# Fitting an antibody to an ArsR-type helix-turn-helix protein

An arginine sits near the end of a helix in our target, a Bacillus HTH ArsR-type domain-containing protein. With a lysine next door, it forms a positive patch between nonpolar surfaces. The binder is an antibody Fv. Every structure and binding effect here comes from computer prediction, not experiment.

Target: MTNVFYMELNDLNHELERSAEILRVLAHPVRLQIVHQLVRKQTLNVTELQQILTLPQSTVSQHLHKMRNHKVLSHERKGTEVFYRVDDKQVKQALYVLMG

Starting Fv: VH: EVQLVQSGAEVKKPGESLKISCKGSGYSITEYTTGWVRQMPGEGLEWLGIIEPVLGTKKYSPSFQGQVTISVDKSINTAYLHWSSLKASDTAMYFCARDLENFFSEGGGSDTFSPWGQGTLVTVSS VL: EIQMTQSPSTLSASVGDRVTITCRASQSVREYLAWYQQKPGKAPKLLIYKASSLQSGVPSRFSASGSGTEFTLTISGLQPDDFATYYCQQYFLPILAFGQGTKVEIK

Predicted structure:
């Protein structure tokens, strides 16, 4: 009884911490733009994001690094290029609410 | 039925202001990107710009940046194209169009457009 | 800004003909290419999106292919309703661009 109740509260706390983490990572206009473009174009590499956003490579890479480290983005290597994508439904839903 | 109905033809003089409208029905303008296209007499299609829903983020073609303003009135489901001072070179047919996809769908909008308004002919002459 | 070049500018064809229109981009647009049809005095109509996907309600005689910088629109068995001007449009980069158009005329 007590152990089951404790586990349910602990699970909720972990989910709230993840949700807060996602919101903190999305709390930047460049990172919102990156997520938006990845949702629209499915996958993009750094060079393509530079062109779409008209930003320096170092700036785009810095934000991609942060988003990847917090698992807001995933990546796939295709030849010599790394392509990024958004697979997390929470991230996509958060974008839609904020852009809505 | 999803439709965009544009305001009627205009005949203006250089230096006058003008605001043409594009009223959406069968959908909410707050859920779809709206775009504007110019077609000069006997010529092809040219993108003017788009306005995304909610925040009203606008993206203009560099050729038109600063020459026209795109806006939306959500309360009457209407988009606008506005000139503060018309030039003879603004004589053209102007179309509005809706993004094919809902901005909030899984794809986040497409930047392709269907349906289109019927067009508004703007004539600017002395 | 991406330059879109269509060829030919004009073509003459007869009902029943197979016609092919080409669109070339100055740099890769991947598969983010659409095709529109416009008849005189009318608004454009979307035919193809994502390089090859047929829009709902568009006859199956229309098809398209390509990726990167080279794209084609094909009409197999041209009908009287198909005499119009056709435009390609890239939508990979945020500054959208149309080709200059290809007019399909009755021979």
């Amino acid at each position: 009884m007590t152990n089951v109740f404790y586990m349910e509260l602990n699970d909720l706390n972990h989910e709230l911490e993840r949700s807060a983490e996602i919101l903190r990572v999305l709390a930047h206009p460049v990172r919102l733009q990156i997520v938006h473009q990845l949702v629209r174009k499915q996958t993009l590499n750094v060079t393509e994001l530079q062109q779409i956003l008209t930003l320096p490579q170092s700036t785009v890479s810095q934000h991609l690094h942060k988003m990847r480290n917090h698992k807001v983005l995933s990546h796939e290597r295709k030849g010599t290029e790394v392509f990024y994508r958004v697979d997390d439904k929470q991230v996509k839903q958060a974008l839609y609410v904020l852009m809505g | 039925e999803v439709q965009l109905v544009q305001s009627g033809a205009e005949v203006k003089k250089p230096g006058e202001s003008l605001k043409i409208s594009c009223k959406g029905s069968g959908y909410s303008i707050t859920e779809y990107t709206t775009g504007w296209v110019r077609q000069m007499p006997g010529e092809g299609l040219e993108w003017l710009g788009i306005i995304e829903p909610v925040l009203g983020t606008k993206k203009y073609s560099p050729s038109f940046q600063g020459q026209v303003t795109i806006s939306v009135d959500k309360s009457i489901n209407t988009a606008y194209l506005h000139w503060s001072s018309l030039k003879a070179s603004d004589t053209a047919m102007y179309f509005c169009a809706r993004d094919l996809e809902n901005f909030f769908s899984e794809g986040g909008g497409s930047d392709t457009f269907s349906p289109w308004g019927q067009g508004t002919l703007v004539t600017v002459s002395s | 800004e991406i330059q879109m070049t269509q060829s030919p500018s004009t073509l003459s064809a007869s009902v029943g003909d197979r016609v092919t229109i080409t669109c070339r981009a100055s740099q890769s647009v991947r598969e983010y290419l659409a095709w529109y049809q416009q008849k005189p005095g009318k608004a454009p109509k979307l035919l193809i999106y994502k390089a090859s996907s047929l829009q709902s309600g568009v006859p199956s005689r229309f098809s398209a292919s390509g990726s990167g910088t080279e794209f084609t629109l094909t009409i197999s068995g041209l009908q009287p309703d198909d005499f119009a001007t056709y435009y390609c449009q890239q939508y990979f980069l945020p500054i959208l661009a149309f080709g200059q158009g290809t007019k399909v005329e009755i021979k």

Binder residues are marked HC (heavy chain) or LC (light chain) and numbered sequentially along each chain, not by an antibody scheme. Unmarked residues are the target's.

The arginine is R40 and the lysine K41. Initially, CDR-H3 reaches R40, H36 and the C-terminal stretch from Y96 to G100, while the light chain covers K41, L44, E48, Q51 and I52. Each mutant is built on the current lead and compared with it.

## HC F104V + LC Y32F

Computed binding goes up with this pair. In CDR-H3, HC F104 lies against Y96, M99 and G100, whereas the smaller valine keeps only G100. In CDR-L1, removing the LC Y32 hydroxyl costs a hydrogen bond to the K41 backbone, but the ring still rests on K41. The HC G109 backbone gains a hydrogen bond to R40, so the loop may be settling differently. The pair becomes the current lead.

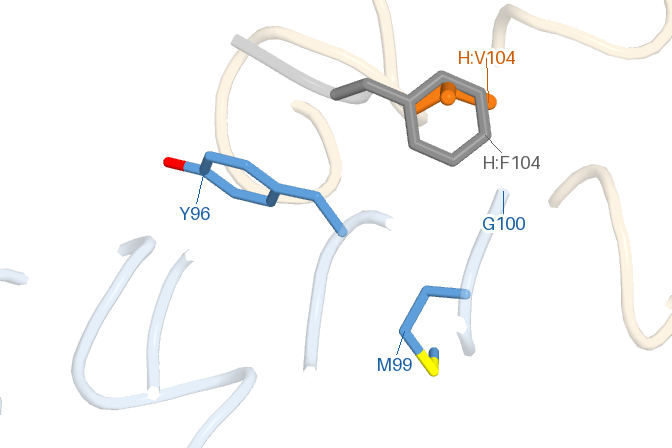
HC F104V beside Y96, M99 and G100, with the old side chain gray, the new one orange and target residues blue. Throughout, dashed lines are the polar contacts of just the one model drawn; some don't hold up in repeat predictions, and the text doesn't count them.

## HC S110G

This substitution sends computed binding sharply up. Serine and glycine both only graze the target, but the surrounding CDR-H3 contacts change. R40 trades backbone hydrogen bonds from HC G108 and HC G109 for one from HC N102, gains a salt bridge with HC D99, and no longer sits near the like-charged HC K59. The HC F103 backbone also bonds to H36. Glycine probably permits a loop shape that suits the arginine better, and it is carried forward.

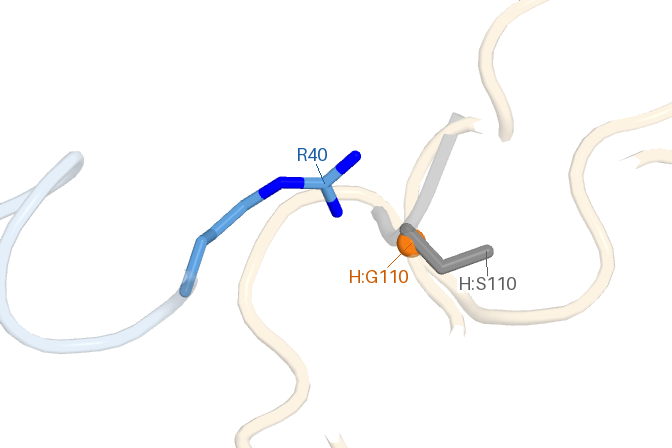
HC S110G near R40.

## HC F103D + LC Y91N

Here computed binding goes down. The aspartate forms a salt bridge with R40 and a side-chain hydrogen bond to H36, but gives up the ring's packing on H36 and M99. The HC N102 bond to R40 also disappears, though other heavy-chain contacts form. In CDR-L3, LC N91 preserves the backbone bond to K41. The added charge pair apparently cannot cover the losses, and the current lead stays.

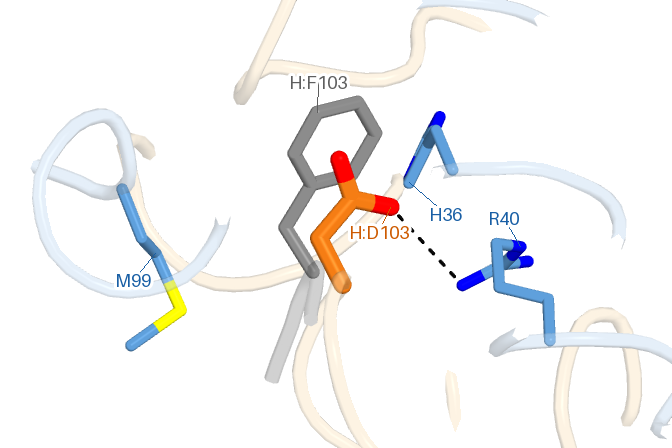
HC F103D with H36, R40 and M99.

## HC G110D + LC F92L

Computed binding falls steeply for this mutant, which is dropped. In CDR-L3, LC F92 spans L44, E48 and I52, while leucine reaches only E48. HC D110 makes no salt bridge despite lying near R40 and K41, and backbone bonds from HC N102 and HC F103 to the target vanish. Reduced packing, a disturbed CDR-H3 or both could be responsible.

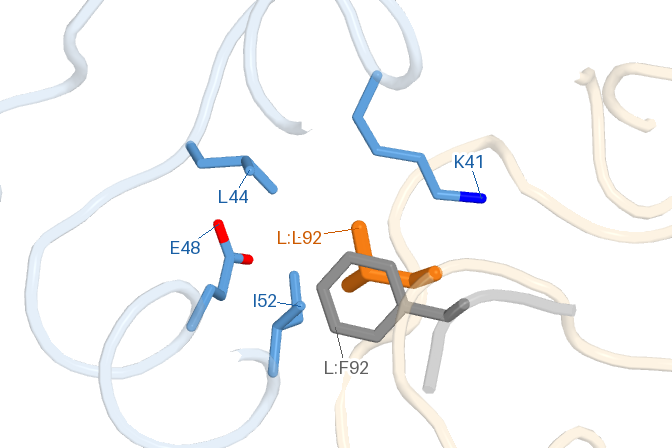
LC F92L with K41, L44, E48 and I52.

## HC E106M + LC P94T

The result is a large drop in computed binding, and neither substitution is kept. Methionine retains HC E106's contact with V39 but, being uncharged, loses the salt bridge to K92. Threonine still touches I52 as LC P94 did, yet nearby LC F92 loses its hold on I52. The proline may help shape CDR-L3.

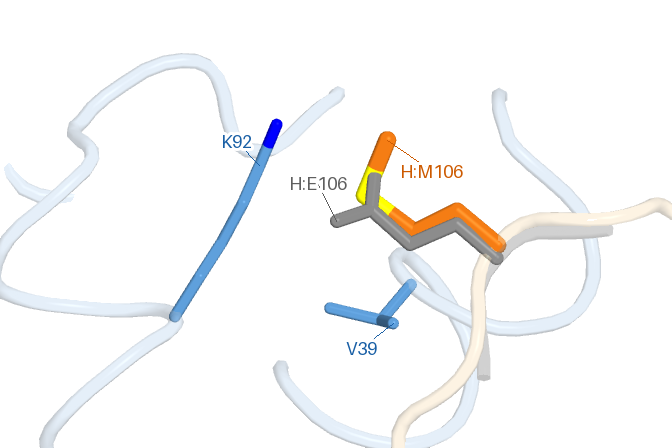
HC E106M beside V39 and K92.

## HC N102P + LC L93M

With these substitutions, computed binding goes up, making this the current lead. The contacts do not show why: HC P102 keeps asparagine's backbone bond to R40, and LC M93 lies on Q51 and I52 just as leucine did. Proline might steady CDR-H3, or flexible methionine might fit more snugly.

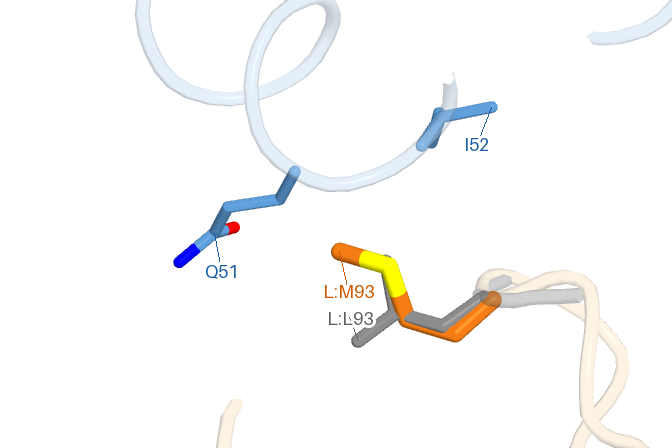
LC L93M against Q51 and I52.

## HC V104F + LC L96F

Computed binding goes far down when these phenylalanines come in. In the current lead, HC V104 now nestles against L95, Y96, M99 and G100. The ring keeps that packing and adds H36, along with a backbone bond to Y96. LC position 96 has no lasting target contact with either side chain. The contacts leave the drop unexplained, though crowding is possible, and the pair is discarded.

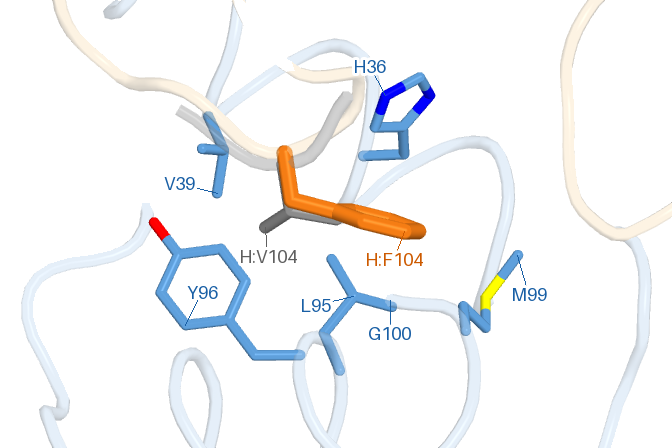
HC V104F among H36, V39, L95, Y96, M99 and G100.

## LC S53T + LC M93L

This mutant leaves computed binding about level, so the current lead stands. LC position 53, in CDR-L2, makes no stable target contact before or after. Leucine at LC 93 keeps Q51 but lets go of I52. The tolerated reversion hints that HC P102 mattered more in the earlier gain, although it was never tested alone.

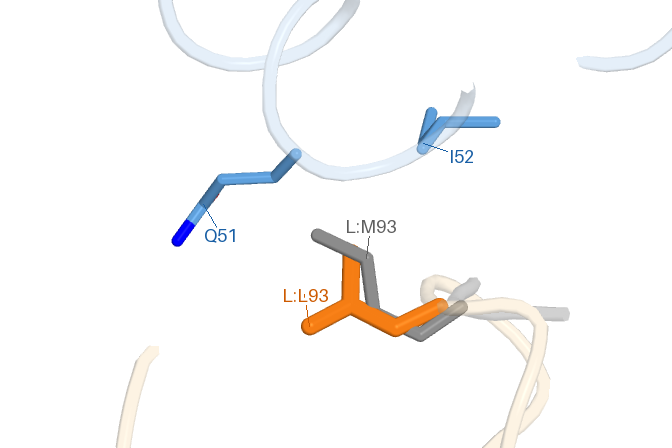
LC M93L next to Q51 and I52.

## HC E31D + HC G110N

Computed binding is essentially unchanged, and the pair is not adopted. Shortening HC E31 in CDR-H1 removes only a glancing contact with Y96. HC N110 leans on R40, perhaps offsetting the lost HC D99 salt bridge and HC P102 backbone bond to R40, and the lost HC D111 salt bridge to K41. Glycine is evidently not the only workable residue here.

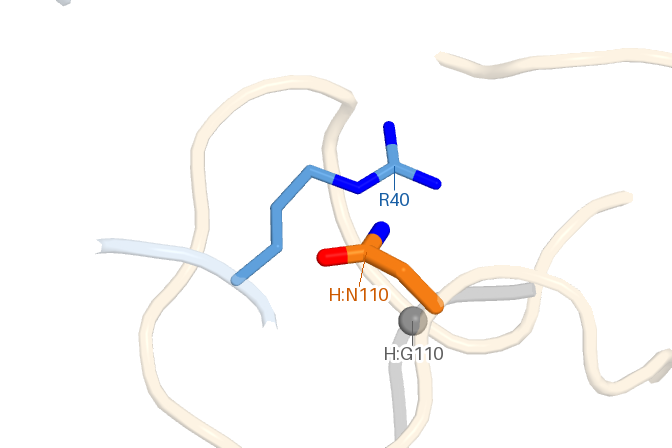
HC G110N beside R40.

## HC V104F

On its own, this substitution takes computed binding down. The ring again adds H36 to valine's contacts, while HC P102 loses its backbone bond to R40. Extra bulk may push CDR-H3 out of position, which would also fit the gain when valine first appeared. The milder drop suggests LC L96F added to the earlier loss. Valine stays.

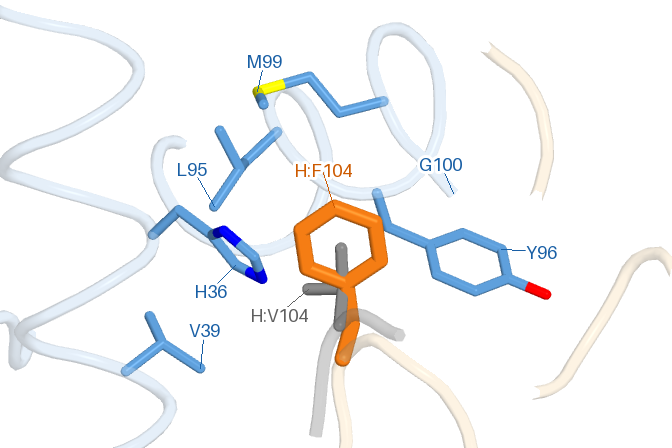
HC V104F with H36, V39, L95, Y96, M99 and G100.

## LC F92Y + LC M93T

Down goes computed binding, by a wide margin. Tyrosine keeps LC F92's contact with E48 but loses L44. The short, polar threonine merely brushes Q51, where methionine covered Q51 and I52. Both changes add a hydroxyl and withdraw packing from a partly greasy surface, a likely reason for the loss. Neither is retained.

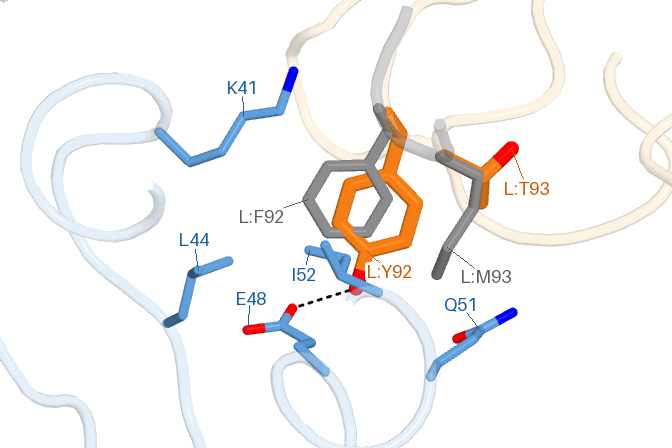
LC F92Y + LC M93T with K41, L44, E48, Q51 and I52.

## HC F103L + LC F32I

This pair lowers computed binding greatly and is set aside. HC L103 preserves the backbone bonds to H36 and R40 and still touches H36, but misses M99. HC V104 also slips off G100. LC I32 hardly reaches K41, suggesting that a branched side chain covers the lysine poorly compared with a ring.

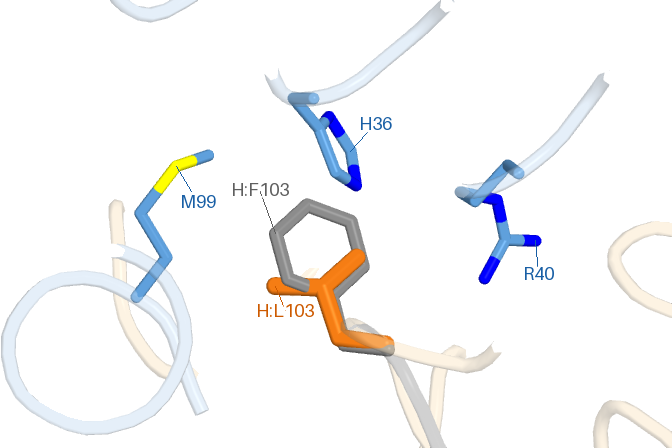
HC F103L with H36, R40 and M99.

## LC F32Q

Computed binding goes down with glutamine here. Like isoleucine, it makes only faint contact with K41. The HC P102 bond to R40 and a hydrogen bond from LC K50 to Q42 disappear too. Lysine has a long hydrocarbon stem, which a flat aromatic face probably suits better. The current lead keeps its phenylalanine.

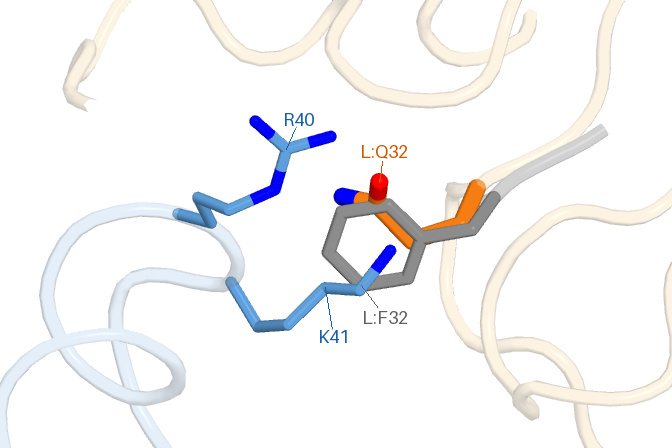
LC F32Q near R40 and K41.

## HC P102D + HC D111E

For this mutant, computed binding declines, and the current lead holds. HC D102 keeps the backbone bond to R40 without adding a salt bridge. HC D111 pairs with both R40 and K41, but the longer glutamate pairs only with K41. Placement of the charge seems to matter, though losing the proline may also contribute.

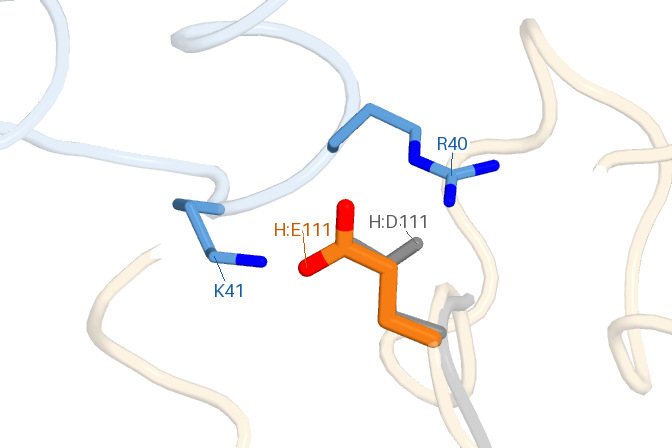
HC D111E beside R40 and K41.

## HC P102R + HC F103A

Computed binding holds roughly steady. Alanine loses the ring's packing on H36 and M99, but backbone bonds from both positions survive. HC R102 lies against Y96 and hydrogen-bonds to it, and HC V104 gains a backbone bond to G100. These additions may compensate for the missing ring. With no clear gain, the current lead remains.

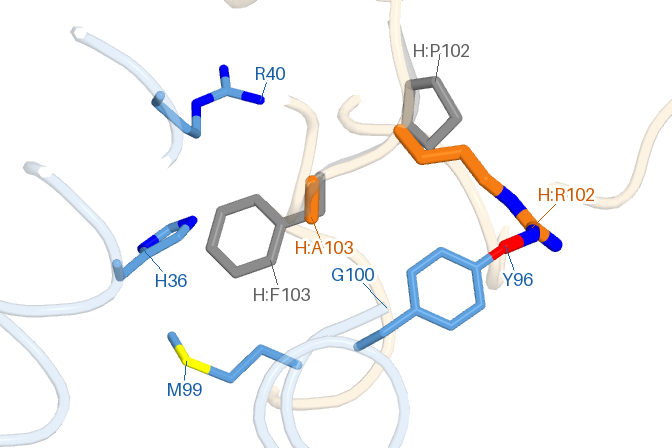
HC P102R + HC F103A with H36, R40, Y96, M99 and G100.

## The resulting design

The best design overall carries HC N102P + HC F104V + HC S110G + LC Y32F + LC L93M. Its computed binding is far above the starting design's, and its interface is predicted with confidence.

Final Fv: VH: EVQLVQSGAEVKKPGESLKISCKGSGYSITEYTTGWVRQMPGEGLEWLGIIEPVLGTKKYSPSFQGQVTISVDKSINTAYLHWSSLKASDTAMYFCARDLEPFVSEGGGGDTFSPWGQGTLVTVSS VL: EIQMTQSPSTLSASVGDRVTITCRASQSVREFLAWYQQKPGKAPKLLIYKASSLQSGVPSRFSASGSGTEFTLTISGLQPDDFATYYCQQYFMPILAFGQGTKVEIK

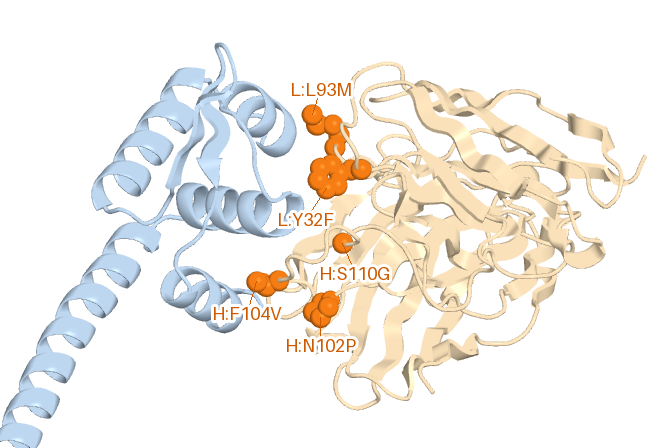
The final complex, with the target pale blue, the binder pale orange and side chains that differ from the start as orange spheres.

## What this target wants

At R40 and K41, the predictions favor well-placed aspartates at HC 99 and HC 111, backbone hydrogen bonds from HC 102 and HC 103, and an aromatic ring at LC 32. Glycine at HC 110 gives the clearest single gain, apparently through loop shape. Around the edges, the favored design pairs HC E106 with K92 and LC R30 with E48.

On the C-terminal helix, the predictions prefer compact valine to phenylalanine at HC 104. HC F103 covers H36 and M99, though it can be spared when HC R102 reaches Y96. Across L44, E48, Q51 and I52, they favor nonpolar CDR-L3 residues: phenylalanine at LC 92, methionine or leucine at LC 93, and proline at LC 94.

The changes to avoid are bulk at HC 104, loss of the LC 32 ring and, on evidence from paired substitutions only, polar replacements in CDR-L3 or extra acids in CDR-H3 added simply because the target is positive there.